Engineer: What surface does this antibody Fv cover on the YitT family protein from Ligilactobacillus salivarius?

The target sequence: MCLHLKYQVQILSNDLLDEIKETLLKDNSSLTLYDVVGGYSQTQKQQILLIVDRQDYGHLIAKIHEIDPEAFIVTSNVTKVHGGKWGL

The starting heavy and light chains: VH: EVQLVESGAEVKKPGASVKVSCKASGYTFTDGVLHWVRQAPGQRLEWMGWIYPFNGIAKYSQKFQDRVTITRDTSASTAYMELSSLRSEDTAIYYCARQKQRDPYDNNWDYVPPLDYWGQGTLVTVSS VL: QSALTQPASVSGSPGQSITISCTGTSSDVGNLNYLSWFQQHPGKAPKLMLYDVSKRPSGVSSRFSGSKSGNTASLTISGLQAEDEADYYCSSYVNSSKYVFGGGTKLTVL

Predicted structure:
């Protein structure tokens, strides 16, 4: 049951998103970048989106926080993922 | 209570390097970003770069990126700025400045705090 | 480097109000709220007077106020005092992870 749970993880970092992105790409190439506008700053930023298995979530968060302890991370449960190796 | 104390004035010849130190006290050194800003005589303030002491990541202005290196020693609560290949136009006062700590209850992830505390400045004179 | 435009000098008499302008573009002043003002006396480090357009740090007199309209930010000093004679700089933090500064305004108190 728990081994099949997946999380959708959205990652925002004001100044260190590129460093987070490069680190994650070295270890995982399944991320997507969204162009976003920071609501407070009114400036163009990027957001990382990725899907991870629940068992890998803790290591992912630790890795991000080693780079930016103030990274803003939103995690959601995912009911189903279709496509590629996630299609079951 | 927050203090940034910089190293003493330096006189250098063209082509040399200078390393300015900035010792922080009155706050947790790894919790904030430190910036380096210089002011040549009669000129505006000019941003050089910053370091995040937590992880040692530094970013530089494009003008200086080939000649400046910013580092830190967390055990000494000290940041360093080294400028190489000095020219006469590098004669300036060099300041370190702390980025104000963010309110922990503010979740505006894209907020950038101001520079709230500055070192006393280090005069670097480059003359032949 | 992009620069913010300030008048070279402003003067006023004790007790008067004066305003110092800082003009940029939509990308560094108009759309951003990272506008700061610094006071610098001769031979001293800059002191933060206002941040986020209009917020005062603890210990800064309420005589100092800030506002923004379009691409122009303003620092207003009311009840002008001799000690207010200094250079004043505006600054903004821009998308490329850098600060930009204005050219500075010398305030003379007559």
């Amino acid at each position: 049951m728990c081994l099949h749970l997946k999380y959708q993880v959205q990652i925002l970092s004001n100044d260190l998103l590129d460093e987070i992105k490069e680190t994650l790409l070295k270890d995982n190439s399944s991320l997507t970048l969204y162009d976003v506008v920071g609501g407070y700053s009114q400036t163009q930023k990027q957001q990382i989106l990725l899907i991870v298995d629940r068992q890998d979530y803790g290591h992912l968060i630790a890795k991000i926080h080693e780079i930016d302890p103030e990274a803003f991370i939103v995690t959601s449960n995912v009911t189903k993922v279709h496509g590629g190796k996630w299609g079951l | 209570e927050v203090q940034l104390v910089e190293s003493g004035a330096e006189v250098k010849k063209p082509g040399a390097s200078v390393k300015v130190s900035c010792k922080a006290s009155g706050y947790t050194f790894t919790d904030g970003v430190l910036h380096w800003v210089r002011q040549a005589p009669g000129q505006r303030l000019e941003w050089m770069g910053w370091i995040y002491p937590f992880n040692g990541i530094a970013k530089y202005s494009q003008k200086f990126q080939d000649r400046v290196t910013i580092t830190r020693d967390t055990s000494a609560s000290t940041a360093y700025m080294e400028l190489s290949s000095l020219r006469s136009e590098d004669t300036a006062i060099y300041y370190c400045a702390r980025q104000k700590q963010r309110d922990p209850y503010d979740n505006n992830w894209d907020y950038v705090p101001p520079l709230d505390y500055w070192g006393q400045g280090t005069l670097v004179t480059v003359s032949s | 480097q992009s620069a913010l435009t300030q008048p070279a000098s402003v003067s006023g008499s004790p007790g008067q109000s004066i305003t110092i302008s800082c003009t940029g573009t939509s990308s560094d002043v108009g759309n951003l709220n990272y506008l700061s003002w610094f006071q610098q006396h001769p031979g001293k480090a800059p002191k933060l007077m206002l941040y986020d357009v209009s917020k005062r740090p603890s210990g800064v007199s309420s005589r100092f106020s800030g506002s923004k309209s379009g691409n122009t930010a303003s620092l207003t000093i009311s009840g002008l005092q001799a000690e207010d004679e200094a250079d004043y700089y505006c600054s903004s933090y821009v998308n490329s992870s850098k600060y930009v500064f204005g050219g500075g305004t010398k305030l003379t108190v007559l």

Analyst: It covers the target's loops at Asn14 to Leu16, Gly39 to Ser41 and Asp68 to Ala71, plus adjoining strands and helices. All structures and binding effects here are computed, not measured. Numbering is sequential along each chain, and binder residues are marked heavy or light.

Engineer: What about light D52L, Y93N and S97N? Light Asp52 grazes target Tyr40, light Tyr93 hydrogen-bonds to target Asp15, and light Ser97 has no lasting partner.

Analyst: Computed binding goes down. Light Leu52 meets Tyr40 and light Asn97 meets Asp15, but light Asn93 and heavy Lys59 make no hydrogen bond to Asp15. Losing those bonds may outweigh the added packing.

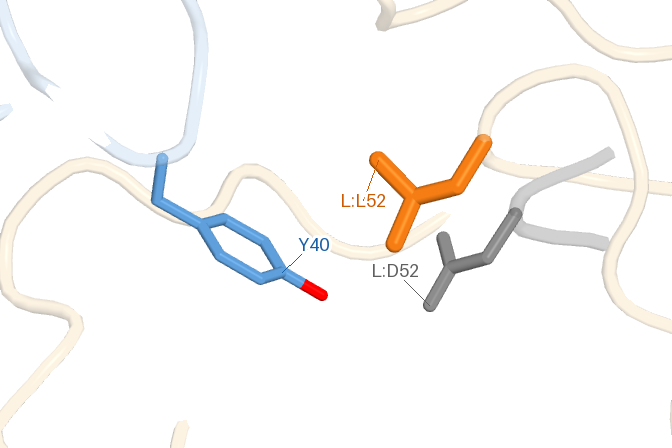
Light D52L beside target Tyr40, with the old side chain gray, the new one orange and target residues blue. Only one of the repeated predictions is pictured each time, with dashes for its possible hydrogen bonds; the discussion ignores those that don't recur across predictions.

Engineer: And heavy D110E with light N31F and S97D? Heavy Asp110, in CDR-H3, hydrogen-bonds to target Asn14, Ser41 and the Gly39 to Ser41 backbone. Neither light residue holds the target.

Analyst: This set is predicted to be harmful. Heavy Glu110 keeps those bonds and light Phe31 brushes Ser41, but heavy Tyr111 leaves Tyr40 and light Tyr34 leaves Ser41. The longer acid may displace its neighbours, though it isn't tested alone.

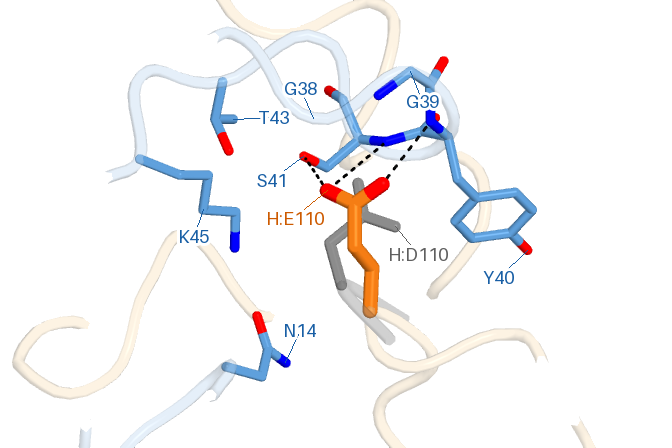
Heavy D110E with target Asn14, Gly38 to Ser41, Thr43 and Lys45.

Engineer: What does light L32Y do? Light Leu32, in CDR-L1, makes no consistent contact.

Analyst: It is predicted to be harmless, with no clear gain, so the start remains the best design so far. The new ring rests against target Ser41 and Thr43, small polar residues that probably offer little to bury.

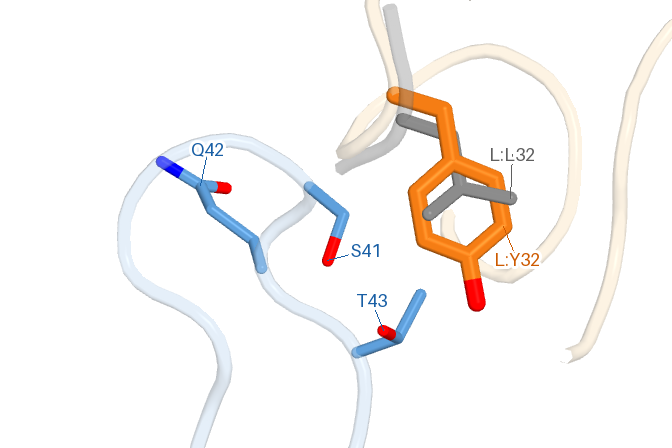
Light L32Y near target Ser41, Gln42 and Thr43.

Engineer: How about heavy W109Y with light D52V and S97K? Heavy Trp109 lies against target Leu12, Ser13, Asn14, Lys45 and Phe72. Light Asp52 skims Tyr40, and light Ser97 is free.

Analyst: Computed binding falls. Heavy Tyr109 keeps only Leu12 and Phe72, light Val52 still skims Tyr40, and light Lys97 reaches Asp15. The smaller ring is a plausible cause, but the mutations come together.

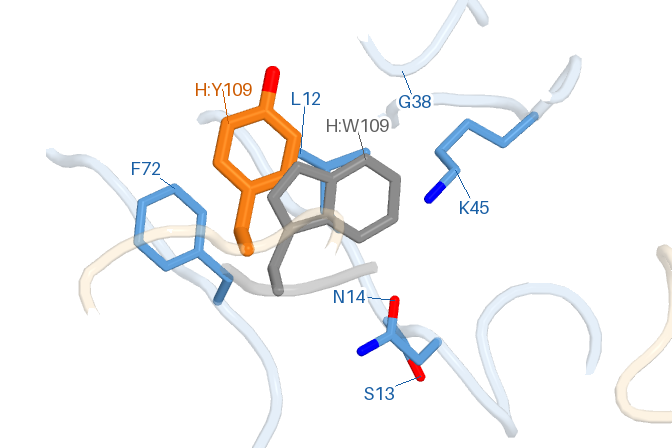
Heavy W109Y with target Leu12 to Asn14, Gly38, Lys45 and Phe72.

Engineer: And light N95T, where the CDR-L3 asparagine has no regular partner?

Analyst: Computed binding stays about level, and the mutation isn't kept. The threonine also stays off the target. Light Asn31 gains a hydrogen bond to the target's Ser41 backbone, without evident benefit.

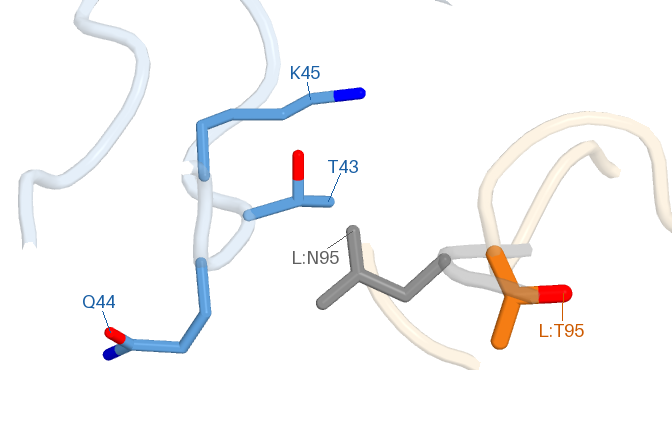
Light N95T with target Thr43, Gln44 and Lys45.

Engineer: What about heavy N55P and Y111R with light L32V? Heavy Asn55 hydrogen-bonds to the target's Ile67 backbone. Heavy Tyr111 touches Tyr40 and bonds to Asn14 through its backbone. Light Leu32 is unengaged.

Analyst: The combination is predicted to be harmless but no better. The binder shifts and both hydrogen bonds go. Heavy Pro55 meets Pro69, heavy Arg111 stays on Tyr40, and heavy Trp109 reaches Val36 and Gly38. New packing may offset the losses.

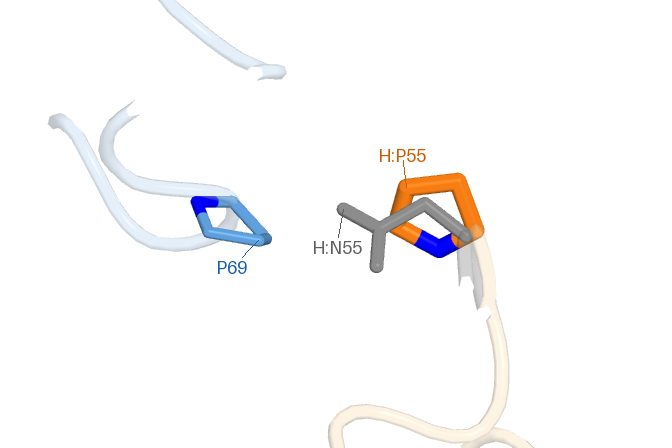
Heavy N55P near target Pro69, with the old binder laid onto the new pose.

Engineer: Take heavy W109F and D110K with light N95L. Heavy Trp109 covers the target's Leu12 and Phe72 patch, heavy Asp110 grips its Gly39 to Ser41 loop, and light Asn95 holds nothing.

Analyst: Computed binding goes down sharply. The binder can't be placed reliably, so the new contacts are unknown. Lysine cannot accept hydrogen bonds from backbone NH groups as aspartate does, and phenylalanine covers less than tryptophan. Either could contribute.

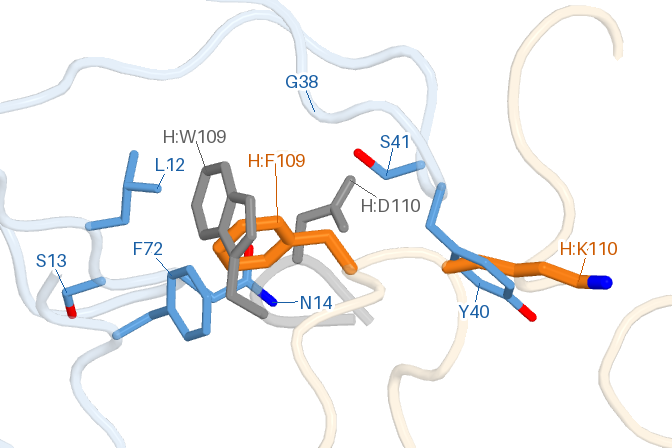
Heavy D110K and W109F laid onto the earlier design's pose, with target Leu12 to Asn14, Gly38, Tyr40, Ser41 and Phe72.

Engineer: What if heavy W109Y comes alone, replacing the tryptophan that spans target Leu12 to Asn14, Lys45 and Phe72?

Analyst: Even alone it is predicted to be harmful. Tyrosine keeps Leu12 and Phe72 and bonds to Asn14 through its backbone, but loses Ser13 and Lys45. A new salt bridge from heavy Asp110 to Lys45 doesn't compensate, suggesting that this patch needs the broader indole ring.

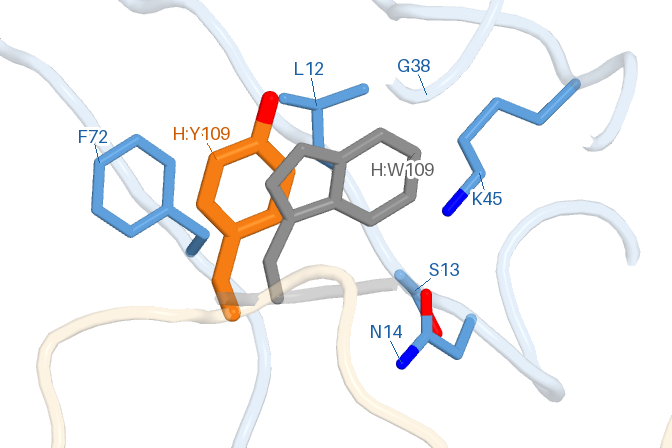
Heavy W109Y with target Leu12 to Asn14, Gly38, Lys45 and Phe72.

Engineer: And heavy Y111T with light N33Y and Y93S? Heavy Tyr111 contacts target Asn14 and Tyr40, light Asn33 grazes Tyr40, and light Tyr93 bonds to Asp15.

Analyst: Down goes computed binding. Light Tyr33 leans on Tyr40, but heavy Thr111 only brushes Asn14, heavy Asn108 leaves Tyr40, and light Ser93 misses Asp15. The shorter side chains probably give up more than the new ring supplies.

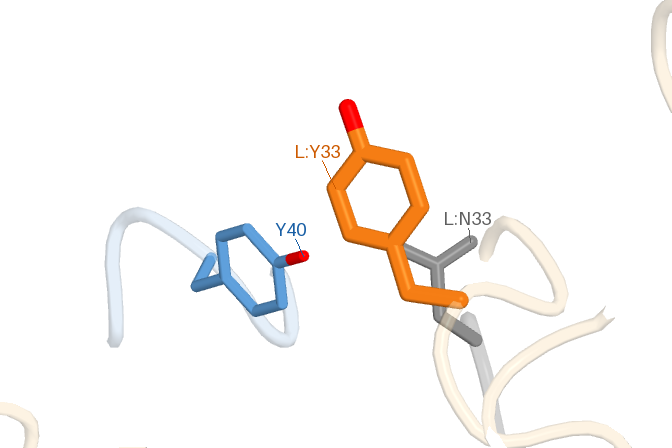
Light N33Y beside target Tyr40.

Engineer: How do heavy W109Q, light N33L and light Y93L fare? The old residues lie on the target's Leu12 and Phe72 patch, at the edge of Tyr40 and on Asp15, respectively.

Analyst: They are predicted to be very harmful, and no dependable binding arrangement emerges. Glutamine lacks a broad nonpolar face and leucine cannot hydrogen-bond to Asp15, so the design may lose both holds at once.

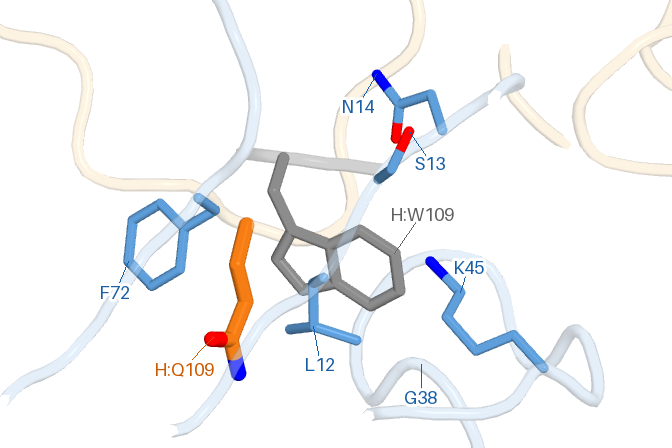
Heavy W109Q with target Leu12 to Asn14, Gly38, Lys45 and Phe72.

Engineer: What about heavy Y52R with light D52V and Y93R? Heavy Tyr52, in CDR-H2, rests on target Leu16 and Pro69. Light Asp52 skims Tyr40, and light Tyr93 bonds to Asp15.

Analyst: Computed binding goes up, making this the best design so far, and all three mutations carry forward. Heavy Arg52 forms salt bridges with Asp15, Asp68 and Glu70. Light Arg93 pairs with Asp15 and bonds to the Asn14 backbone, while light Val52 settles against Tyr40. Matching positive charge to this acidic patch is the likely benefit, though no mutation is isolated.

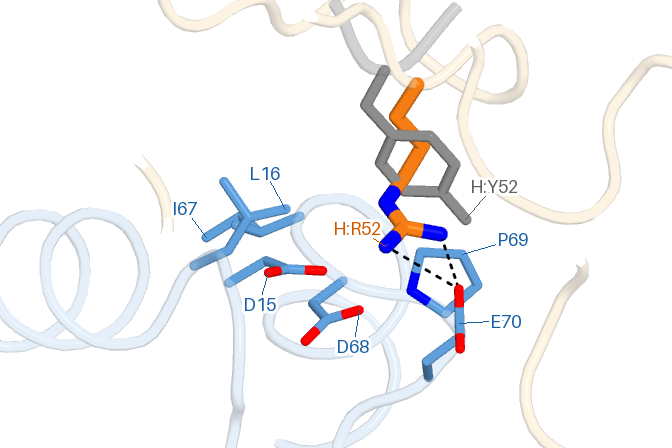
Heavy Y52R with target Asp15, Leu16 and Ile67 to Glu70.

Engineer: From there, what about heavy K59N with light N31Q and Y34V? Heavy Lys59 bonds to the target's Asp15 backbone and pairs with Glu19. Light Asn31 grazes Gln42 and Thr43, and light Tyr34 now touches Thr43 and hydrogen-bonds to Ser41 and Lys45.

Analyst: The prediction is that they are harmful. Light Gln31 meets Gln42, but heavy Asn59 loses the target and light Val34 only brushes Ser41. The lost salt bridge and hydrogen bonds probably cost more than the glutamine adds.

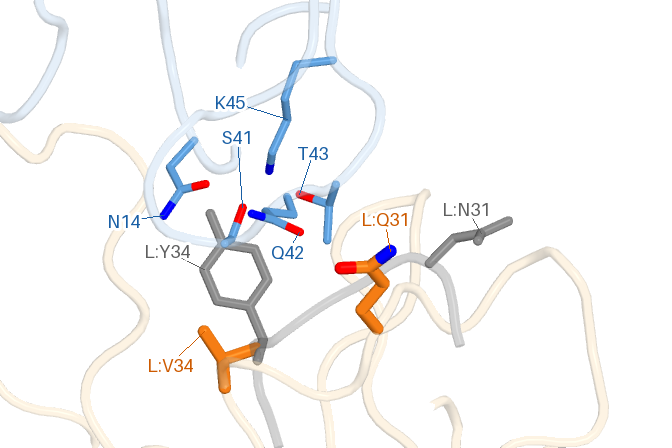
Light Y34V and N31Q with target Asn14, Ser41 to Thr43 and Lys45.

Engineer: And heavy F54Y, I57N and N108D? Heavy Phe54 sits against target Glu66 and Pro69, heavy Ile57 against Ile67, and heavy Asn108 against Tyr40.

Analyst: Computed binding drops steeply. Heavy Tyr54 keeps only Pro69, heavy Asn57 just reaches Glu66, and heavy Asp108 stays on Tyr40. Heavy Trp50 and Arg52 also lose Asp15, and heavy Asn55 its bond to Ile67. Making the nonpolar contacts more polar may unseat CDR-H2, though the added acid could matter too.

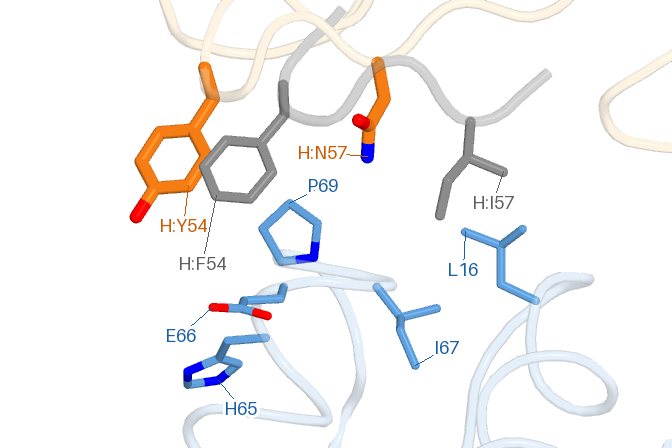
Heavy F54Y and I57N with target Leu16, His65 to Ile67 and Pro69.

Engineer: What does heavy Q99R do? Heavy Gln99, in CDR-H3, makes only glancing contact with target Asp15.

Analyst: It is predicted to be helpful and joins the best design so far. The arginine forms a salt bridge with Asp15. With no other mutation involved, this is the clearest sign that longer reach and positive charge suit that aspartate.

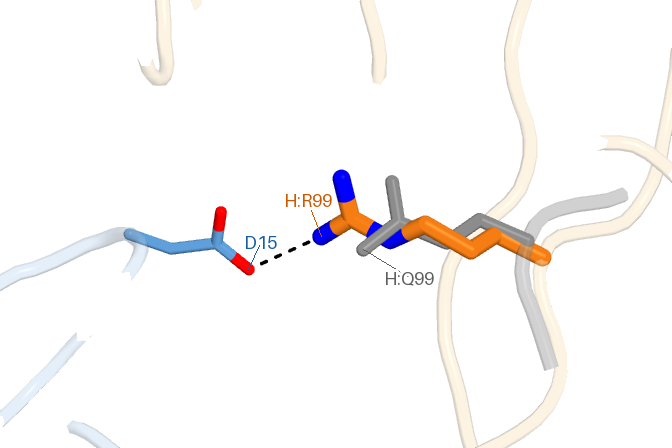
Heavy Q99R beside target Asp15.

Engineer: And heavy W109G? The tryptophan now covers target Leu12, Lys45 and Phe72, and its backbone bonds to Asn14.

Analyst: Computed binding goes down by a large margin. Glycine holds nothing, heavy Asn108 leaves Tyr40, and heavy Asp110 loses Gly38 and Gly39. Heavy Asn107 reaches Phe72 without rescuing the design. The indole probably both covers the patch and steadies the loop around it.

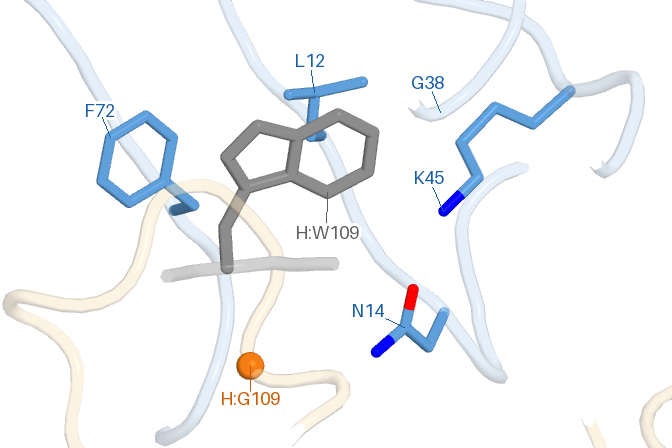
Heavy W109G with target Leu12, Asn14, Gly38, Lys45 and Phe72.

Engineer: Which design is best overall?

Analyst: The one carrying heavy Y52R and Q99R with light D52V and Y93R. Its computed binding is far above the start's, and its interface is predicted with confidence.

Its sequences are: VH: EVQLVESGAEVKKPGASVKVSCKASGYTFTDGVLHWVRQAPGQRLEWMGWIRPFNGIAKYSQKFQDRVTITRDTSASTAYMELSSLRSEDTAIYYCARRKQRDPYDNNWDYVPPLDYWGQGTLVTVSS VL: QSALTQPASVSGSPGQSITISCTGTSSDVGNLNYLSWFQQHPGKAPKLMLYVVSKRPSGVSSRFSGSKSGNTASLTISGLQAEDEADYYCSSRVNSSKYVFGGGTKLTVL

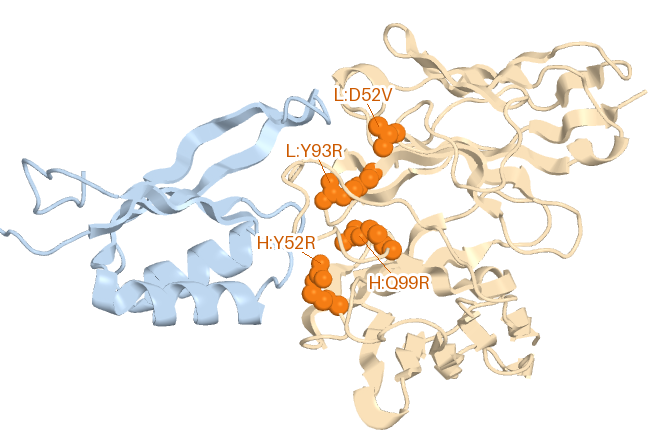
The whole final complex, with the target pale blue, the binder pale orange and side chains that differ from the start as orange spheres.

Engineer: So what does this target want from a binder?

Analyst: The predictions favor positive charge facing the target's Asp15, Glu19, Asp68 and Glu70, supplied by heavy Arg52, Lys59 and Arg99 and light Arg93. They favor tryptophan at heavy 109 over target Leu12 and Phe72, since every design replacing it has lower computed binding. With less certainty, because the mutations are grouped, they favor a short acid at heavy 110 for the Gly39 to Ser41 loop, nonpolar side chains at heavy 54 and 57, and tyrosine at light 34 for Ser41 and Lys45.

They argue against shrinking heavy 109, reversing the charge at heavy 110 or giving up polar bonds to Asp15. Simply adding contact at the edge, as at light 32, brings no clear predicted gain.